Side-chain swaps in a minibinder against PTS sugar transporter subunit IIA

The starting design is an 82-residue helical minibinder that lays its third and fourth helices against PTS sugar transporter subunit IIA from an Omnitrophica bacterium. All structures and changes in binding described here are computed, and none is measured.

Target sequence: MGSKPIARSRIIFKMRLSEYIFENQIIVGLKSKKKKEVLAELLSLLIRLKKISPRSKQKIISALLARERLGSTALGQGIAIPHTRLEIIKKPLIVVGISKQGIDFDSLDGEPVFVIFLILSPKNLEGVHLKILAGISKILRDKYFLNRLKEASKPKQVKELIKAQEKSLGR

Starting design: SEELMLKLVKESVKQFDFEKARSEAQKLYEAAKANSKVLFEVLILVKDGLDLIQSSEPGKRERVSEEVAEQFEETLEDILAS

A model of the two together, with the target as the first chain:
């Protein structure tokens, strides 16, 4: 049955994270141990997939770090959601990264980060950007789901866990 | 008292005082570190909502402010209901 017209979706916006999270945009076993390094590692995946230009890499890193300086997106319990909006991004891009050793991401609780959601959004889709951030934060509220993500061994496993968690919350 | 503190943040958002909401959310987070997951959503949305409003074209700012407030209230209601 058909989806609602775009004009009506402005009033009641329903978004499924699984439509933005792809198996080939998931890294299990991040190698980096520090903030700038892991952002570069995640962006290198998008460059390899030709989702962003190599010429844009430094501009995107700078924008991510500028957002981080407003307040760390690693607010505790092993999670970080580095994100920014850029004109060169035409549709939302999400990269999920799992670290086994932990990353020093300037977390407010002083703990290492093990699960990272990198979000790059267009500048002109303000409501979509916020809904993606809210959606990711909501699924990460579940401690058992978070622990399952930390223990995942394959990108397919991560994708399936996210899809199942979103479905269990009625998304 | 986390619930009461969240309701104070919600009131600031309802009045479109996002700078105050950001300040109150940050103070709440510092005071309640052990329960930071709930405040994660609030702090992120307040900071990024303010950025969206301030970076929007002048003709769009009222609409963007309304969308930010709507998302914020939806999130807070979901948190408080759980």
């Amino acid at each position: 049955m058909g989806s609602k017209p775009i004009a009506r979706s402005r009033i009641i916006f329903k978004m499924r994270l699984s439509e933005y999270i792809f198996e080939n945009q998931i890294i299990v076993g991040l190698k980096s141990k520090k903030k700038k390094e892991v952002l570069a590692e995640l962006l290198s995946l998008l460059i390899r997939l030709k989702k962003i230009s190599p010429r844009s890499k430094q501009k995107i890193i700078s924008a991510l770090l500028a957002r981080e300086r407003l307040g760390s997106t690693a607010l505790g319990q092993g999670i970080a959601i580095p994100h920014t909006r850029l004109e060169i991004i035409k549709k939302p891009l999400i990269v999920v990264g799992i670290s086994k050793q932990g990353i020093d991401f300037d977390s407010l609780d002083g703990e290492p980060v093990f699960v990272i959601f990198l979000i790059l959004s267009p500048k002109n889709l303000e409501g979509v950007h916020l809904k993606i951030l809210a959606g990711i934060s909501k699924i990460l509220r579940d401690k058992y789901f978070l622990n399952r993500l930390k223990e995942a061994s394959k990108p397919k496993q991560v994708k399936e866990l996210i899809k199942a968690q979103e479905k269990s919350l009625g998304r | 008292s986390e619930e009461l503190m969240l309701k104070l943040v919600k009131e600031s958002v309802k009045q479109f005082d996002f700078e105050k909401a950001r300040s109150e959310a940050q103070k709440l987070y510092e005071a309640a570190k052990a329960n930071s997951k709930v405040l994660f959503e609030v702090l992120i949305l307040v900071k990024d909502g303010l950025d969206l409003i301030q970076s929007s074209e002048p003709g769009k700012r009222e609409r963007v402010s309304e969308e930010v407030a709507e998302q914020f209230e939806e999130t807070l209601e979901d948190i408080l209901a759980s």

The binder's third helix runs from the target's Leu75 and Arg141 across Leu133 to Arg67, His83 and Arg85. Its fourth helix follows the target helix that carries Glu126, Leu130, Lys131 and Lys138. Every swap is in the binder, and each variant is compared with the parent sequence, the best design up to that point.

Variant 1 combines p.Ile44Leu and p.Asp78Leu. Ile44 rests on the target's Thr73, Leu75 and Leu133, while Asp78 forms a salt bridge with its Lys138. Predicted affinity decreases sharply, and no reliable binding mode emerges. Leucine cannot replace the charge pair and branches differently from isoleucine, so either swap could be responsible.

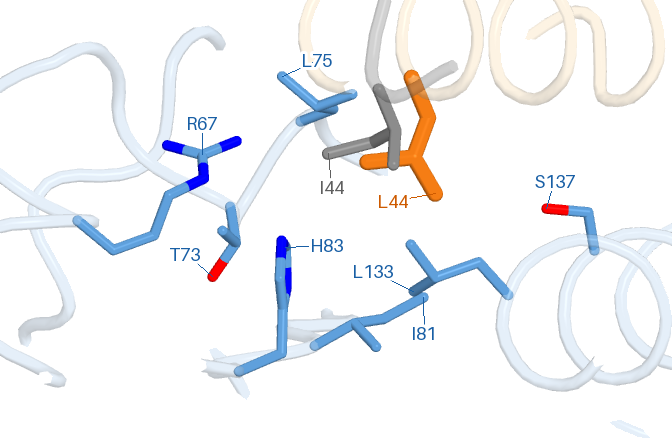
The p.Ile44Leu swap near target Thr73, Leu75 and Leu133, with the old side chain gray, the new one orange and target residues blue. These views use one predicted model apiece and draw its polar contacts as dashes; the description keeps to bonds found in a majority of the models.

In variant 2, p.Gln71Gly removes a fourth-helix side chain that lies against target Leu130 and Ala134 and hydrogen bonds to Lys131. The result is a large decrease in predicted affinity, with the binder's placement uncertain. Glycine probably leaves this patch uncovered and may also loosen the helix.

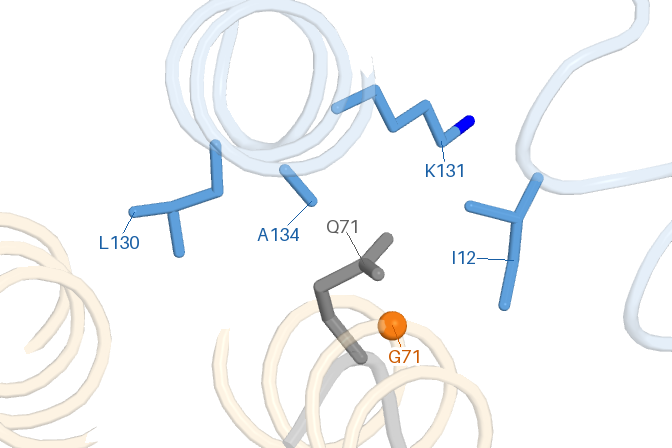
The p.Gln71Gly swap with target Leu130, Lys131 and Ala134.

Variant 3 carries p.Ser36Thr and p.Leu52Asp, both in the third helix. Ser36 only grazes target Gln77, whereas Leu52 nestles among Arg85, Glu126 and Leu130. Predicted affinity decreases steeply, and the complex cannot be modelled with confidence. Placing a carboxylate beside the target's Leu130 and Glu126 is a plausible cause, although the two swaps are not separated.

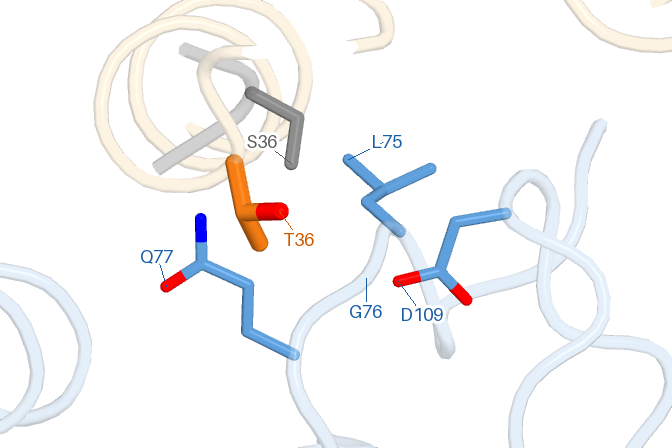
The p.Ser36Thr swap, overlaid on the parent's pose, near target Leu75, Gly76 and Gln77.

Variant 4 pairs p.Lys37Tyr with p.Val64His. Lys37 leans on the target's Arg141, and Val64 on its Glu126. There is a large decrease in predicted affinity and no dependable pose. Both swaps introduce rigid rings, and either might crowd its end of the interface.

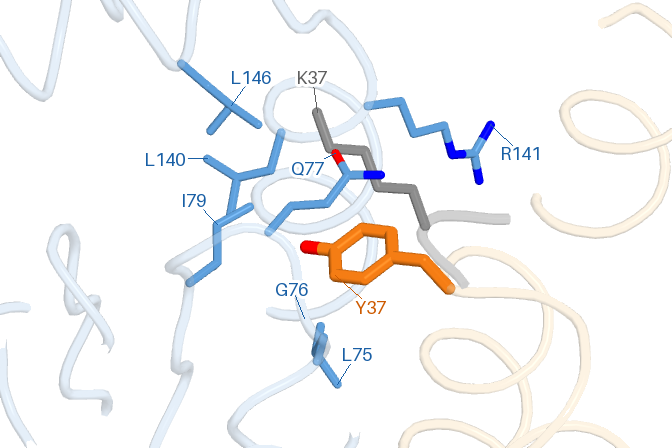
The p.Lys37Tyr swap near target Ile79, Leu140 and Arg141.

Variant 5 introduces p.Ala34Gly, at a second-helix residue with no lasting target contact, and p.Leu52Ile, at the leucine beside target Arg85, Glu126 and Leu130. Predicted affinity decreases greatly, leaving the docking unresolved. Position 52 may need leucine's shape as well as its hydrophobicity, but the glycine could equally be destabilizing the binder. The starting design remains the parent.

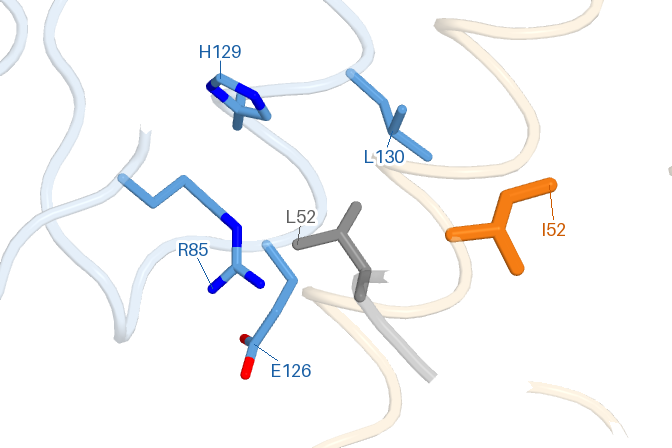
The p.Leu52Ile swap, overlaid on the parent's pose, with target Arg85, Glu126 and Leu130.

Variant 6 joins p.Met5Gln and p.Phe40Ile. Met5, in the first helix, makes no steady contact with the target, and Phe40, in the third, sits on target Leu75. Predicted affinity increases, and both swaps enter the parent sequence. Ile40 still meets Leu75, and Gln5 stays out of the interface. The binder's Ala34 now reaches target Leu108 and Asp109, while its Ile44 lets go of Leu75. A smaller residue at 40 may fit the Leu75 loop more easily, though a contribution from Gln5 cannot be excluded.

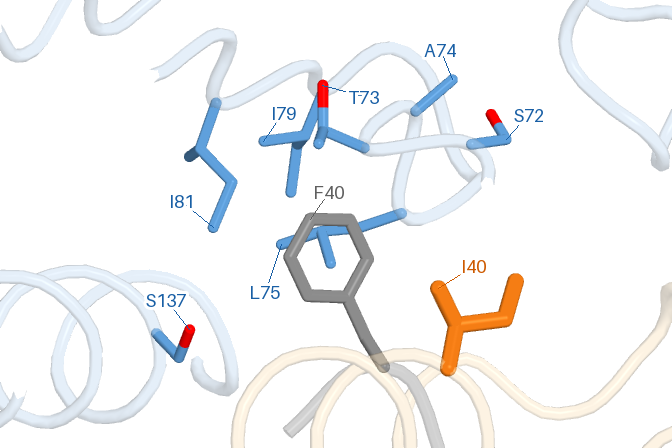
The p.Phe40Ile swap with target Thr73, Ala74, Leu75 and Ile79.

Variant 7 changes that position alone, with p.Ile40Ala shortening the side chain that touches target Leu75. A large increase in predicted affinity follows, and this variant becomes the parent. Alanine keeps the Leu75 contact. The binder's Leu45 gains contact with target Leu133 and its Asp48 fits against Arg67, although Ala34 loses Asp109. A methyl group probably lets the third helix settle closer, and alanine also favors helix formation.

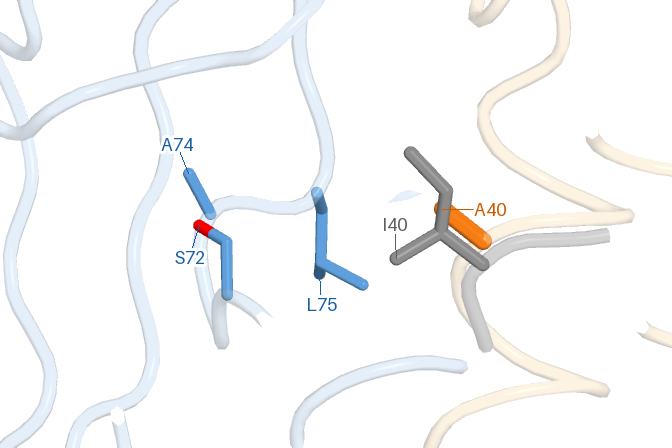
The p.Ile40Ala swap beside target Ser72, Ala74 and Leu75.

Variant 8 combines p.Phe16Ile and p.Lys37Asp. Phe16 is a loop residue outside the interface, while Lys37 now lies on target Leu75 and Ile79 and hydrogen bonds to the backbone of Leu140. Predicted affinity increases, so both swaps are carried forward. Neither new residue holds a steady target contact. The binder's Glu67 gains a hydrogen bond to the backbone of target Gly127, and its Asp78 fits against Lys138, while contacts with Leu108 and the packing of Asp48 on Arg67 are lost. A short acidic residue may suit the neighborhood of target Arg141 better than lysine does, but neither swap can be credited individually.

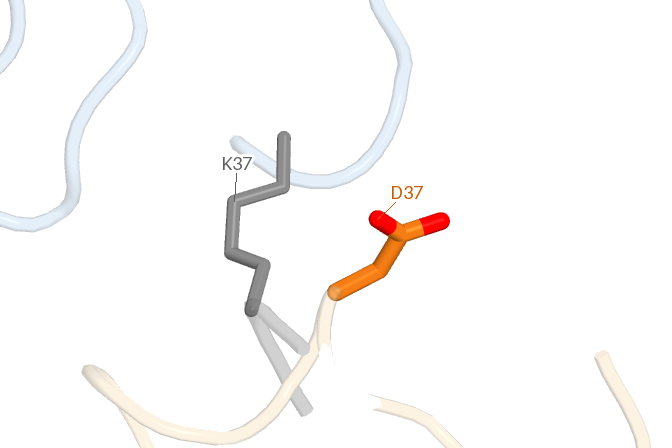
The p.Lys37Asp swap, with the old binder overlaid on the new pose and no target residue close enough to draw.

Variant 9 replaces acidic residues of the third helix through p.Glu41Gln and p.Asp48Phe. Glu41 touches target Ser137 and forms a salt bridge with Arg141. Asp48 pairs with target Arg67, hydrogen bonds to His83 and lies against Leu133. Predicted affinity decreases sharply, and the binder finds no well-defined position. Losing the charges that complement these arginines is the likely reason.

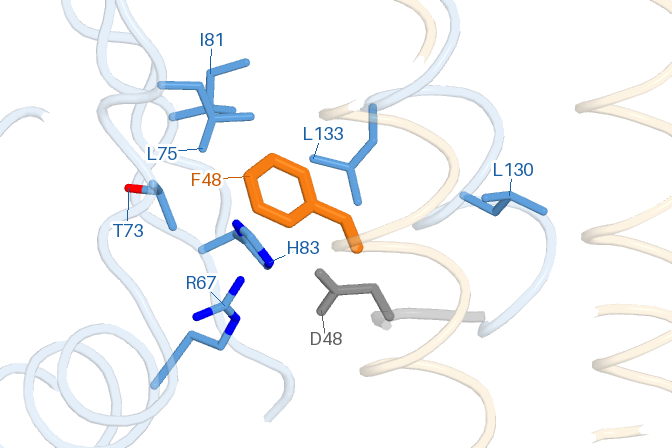
The p.Asp48Phe swap among target Arg67, His83 and Leu133.

Variant 10 couples p.Ala40Phe, at the contact with target Leu75, with p.Asp48Phe, at the partner of Arg67 and His83. The decrease in predicted affinity is large. The binder shifts, with Phe40 spreading over target Leu75, Gly76, Gln77 and Ile79, and Phe48 over Thr73, Leu75, Ile81, His83 and Leu133. Its Ile44 leaves Thr73 and Leu75, and its Leu45 leaves Leu133. The rings appear to displace existing packing while giving up the polar bonds of Asp48.

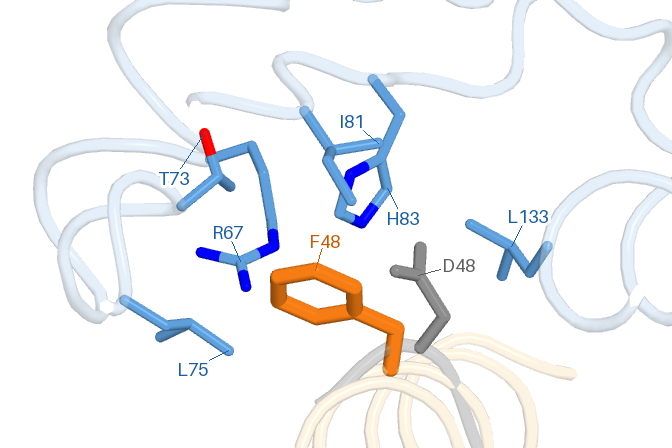
The p.Asp48Phe swap near target Thr73, Ile81 and His83, with the old binder overlaid on the new pose.

Variant 11 isolates p.Glu41Gln, at the residue facing target Ser137 and Arg141. Predicted affinity decreases strongly, and the modelled arrangement is unreliable. Because glutamine is nearly the same size as glutamate, the missing charge is the probable cause.

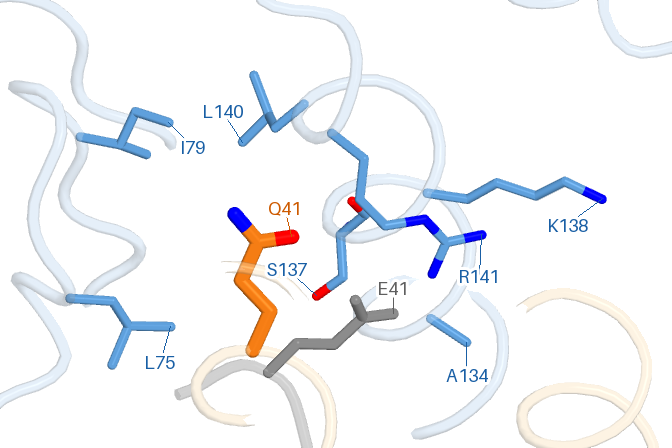
The p.Glu41Gln swap with target Ser137, Lys138 and Arg141.

In variant 12, p.Asp48Phe alone replaces the residue bonded to target Arg67 and His83. This gives a large decrease in predicted affinity, without a trustworthy pose. Despite the nearby target Leu133, the site seems to call for a compact polar group that can accept hydrogen bonds.

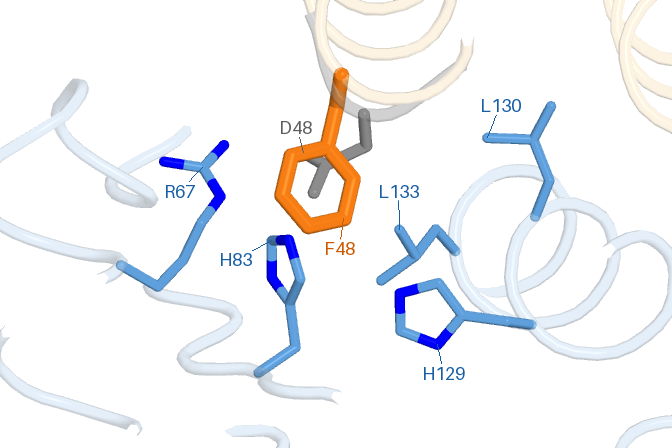
The p.Asp48Phe swap, overlaid on the parent's pose, with target Arg67, His83 and Leu133.

Variant 13 makes p.Lys47Tyr in the third helix, where the lysine by now only brushes target Leu70. Predicted affinity decreases greatly. Tyr47 skims target Arg67 and Leu70, the binder's Asp37 gains a hydrogen bond to Gln77, and its Glu67 loses the one to Gly127. These modest changes do not explain so large an effect.

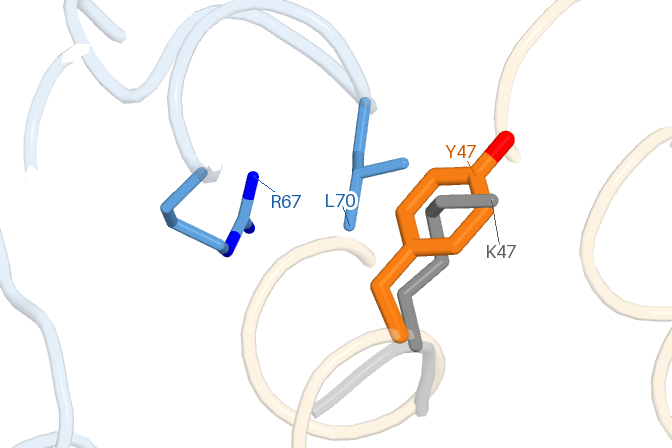
The p.Lys47Tyr swap near target Arg67 and Leu70.

Variant 14 applies p.Gln71Glu to the side chain covering target Leu130, Lys131 and Ala134. Predicted affinity decreases, even though Glu71 keeps these contacts and adds a salt bridge with Lys131. The cost of partly burying a charge, close to the binder's own Glu67 and Glu74, may outweigh the new pairing.

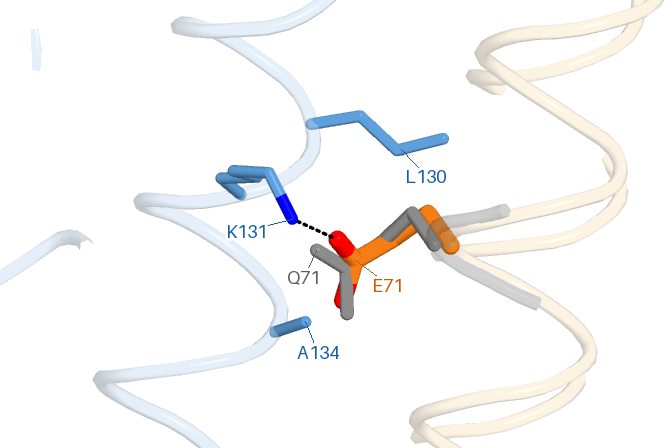
The p.Gln71Glu swap against target Leu130, Lys131 and Ala134.

Variant 15 brings together p.Glu41Gln, at the salt bridge with target Arg141, and p.Lys47Tyr, at the glancing contact with Leu70. Predicted affinity decreases by a wide margin. Gln41 touches Ser137 and Arg141 without a charge pair, and Tyr47 makes little contact. The binder's Tyr29 regains target Leu108, but its fourth helix loses contacts with Glu126, Gly127 and Lys131. The result is consistent with the effect of each swap alone.

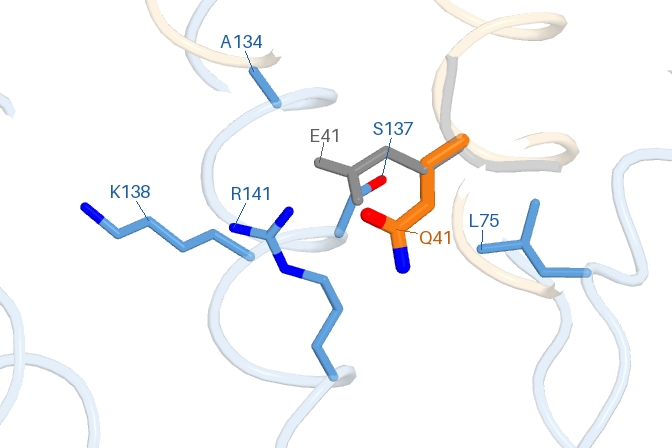
The p.Glu41Gln swap near target Ala134, Ser137 and Arg141.

Variant 16 combines p.Glu41Gln, again opposite target Arg141, with p.Glu66Gln, at a fourth-helix residue that has no stable target contact. Predicted affinity decreases, though less than with p.Glu41Gln alone. Gln41 stays on Ser137 and hydrogen bonds to Arg141, probably a weaker substitute for the salt bridge. Gln66 remains clear of the target, so its contacts do not account for the milder loss.

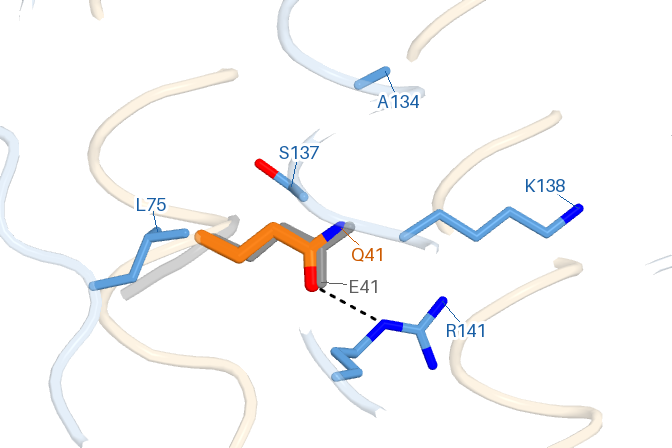
The p.Glu41Gln swap facing target Ser137 and Arg141.

Variant 17 pairs p.Ala40Met with p.Leu45Ala. Ala40 touches target Leu75, and Leu45 covers Leu133 and Ala134. A large decrease in predicted affinity results. Met40 reaches Leu75 and Leu108, while Ala45 falls short of the target. Lost hydrophobic packing at 45 and renewed bulk at 40 could both contribute.

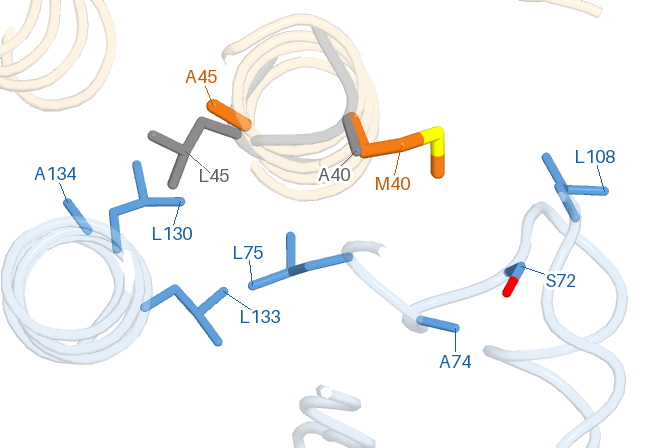
The p.Ala40Met and p.Leu45Ala swaps with target Leu75, Leu108, Leu133 and Ala134.

The best design overall is variant 8, which differs from the start by p.Met5Gln, p.Phe16Ile, p.Lys37Asp and p.Phe40Ala. Its predicted affinity is far higher than that of the starting design, and its interface is modelled with confidence.

Final design: SEELQLKLVKESVKQIDFEKARSEAQKLYEAAKANSDVLAEVLILVKDGLDLIQSSEPGKRERVSEEVAEQFEETLEDILAS

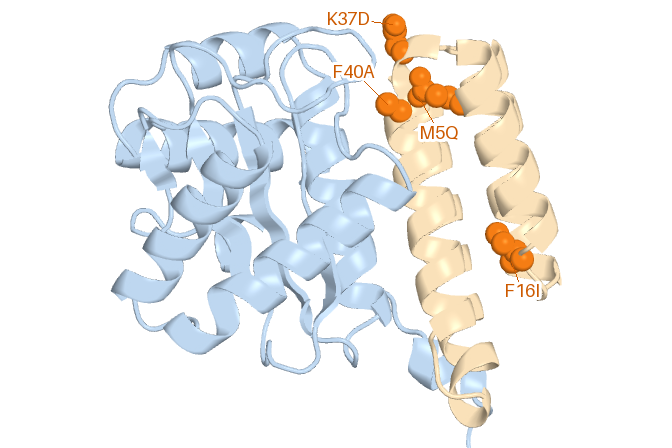
The final complex, with the target pale blue, the binder pale orange and side chains that differ from the start as orange spheres.

The predictions favor a binder with a close-fitting nonpolar center and acidic residues opposite the target's basic ones. The clearest gain comes from a small side chain, alanine, at binder position 40 against target Leu75. Binder Ile44, Leu45, Leu52 and Val68 cover the surface formed by target Leu75, Ile81, Leu130, Leu133 and Ala134, although none of them is swapped alone. Single swaps support Glu41 opposite target Arg141, Asp48 opposite Arg67 and His83, and a neutral Gln71 over Leu130 and Ala134. At the rim, binder Asp51 and Ser55 engage target Arg85, Glu74 and Asp78 pair with Lys131 and Lys138, and Lys60 and Arg63 pair with Glu126. The predictions argue against bulk at position 40, tyrosine at 47, phenylalanine at 48, loss of the charge at 41, and glycine or glutamate at 71.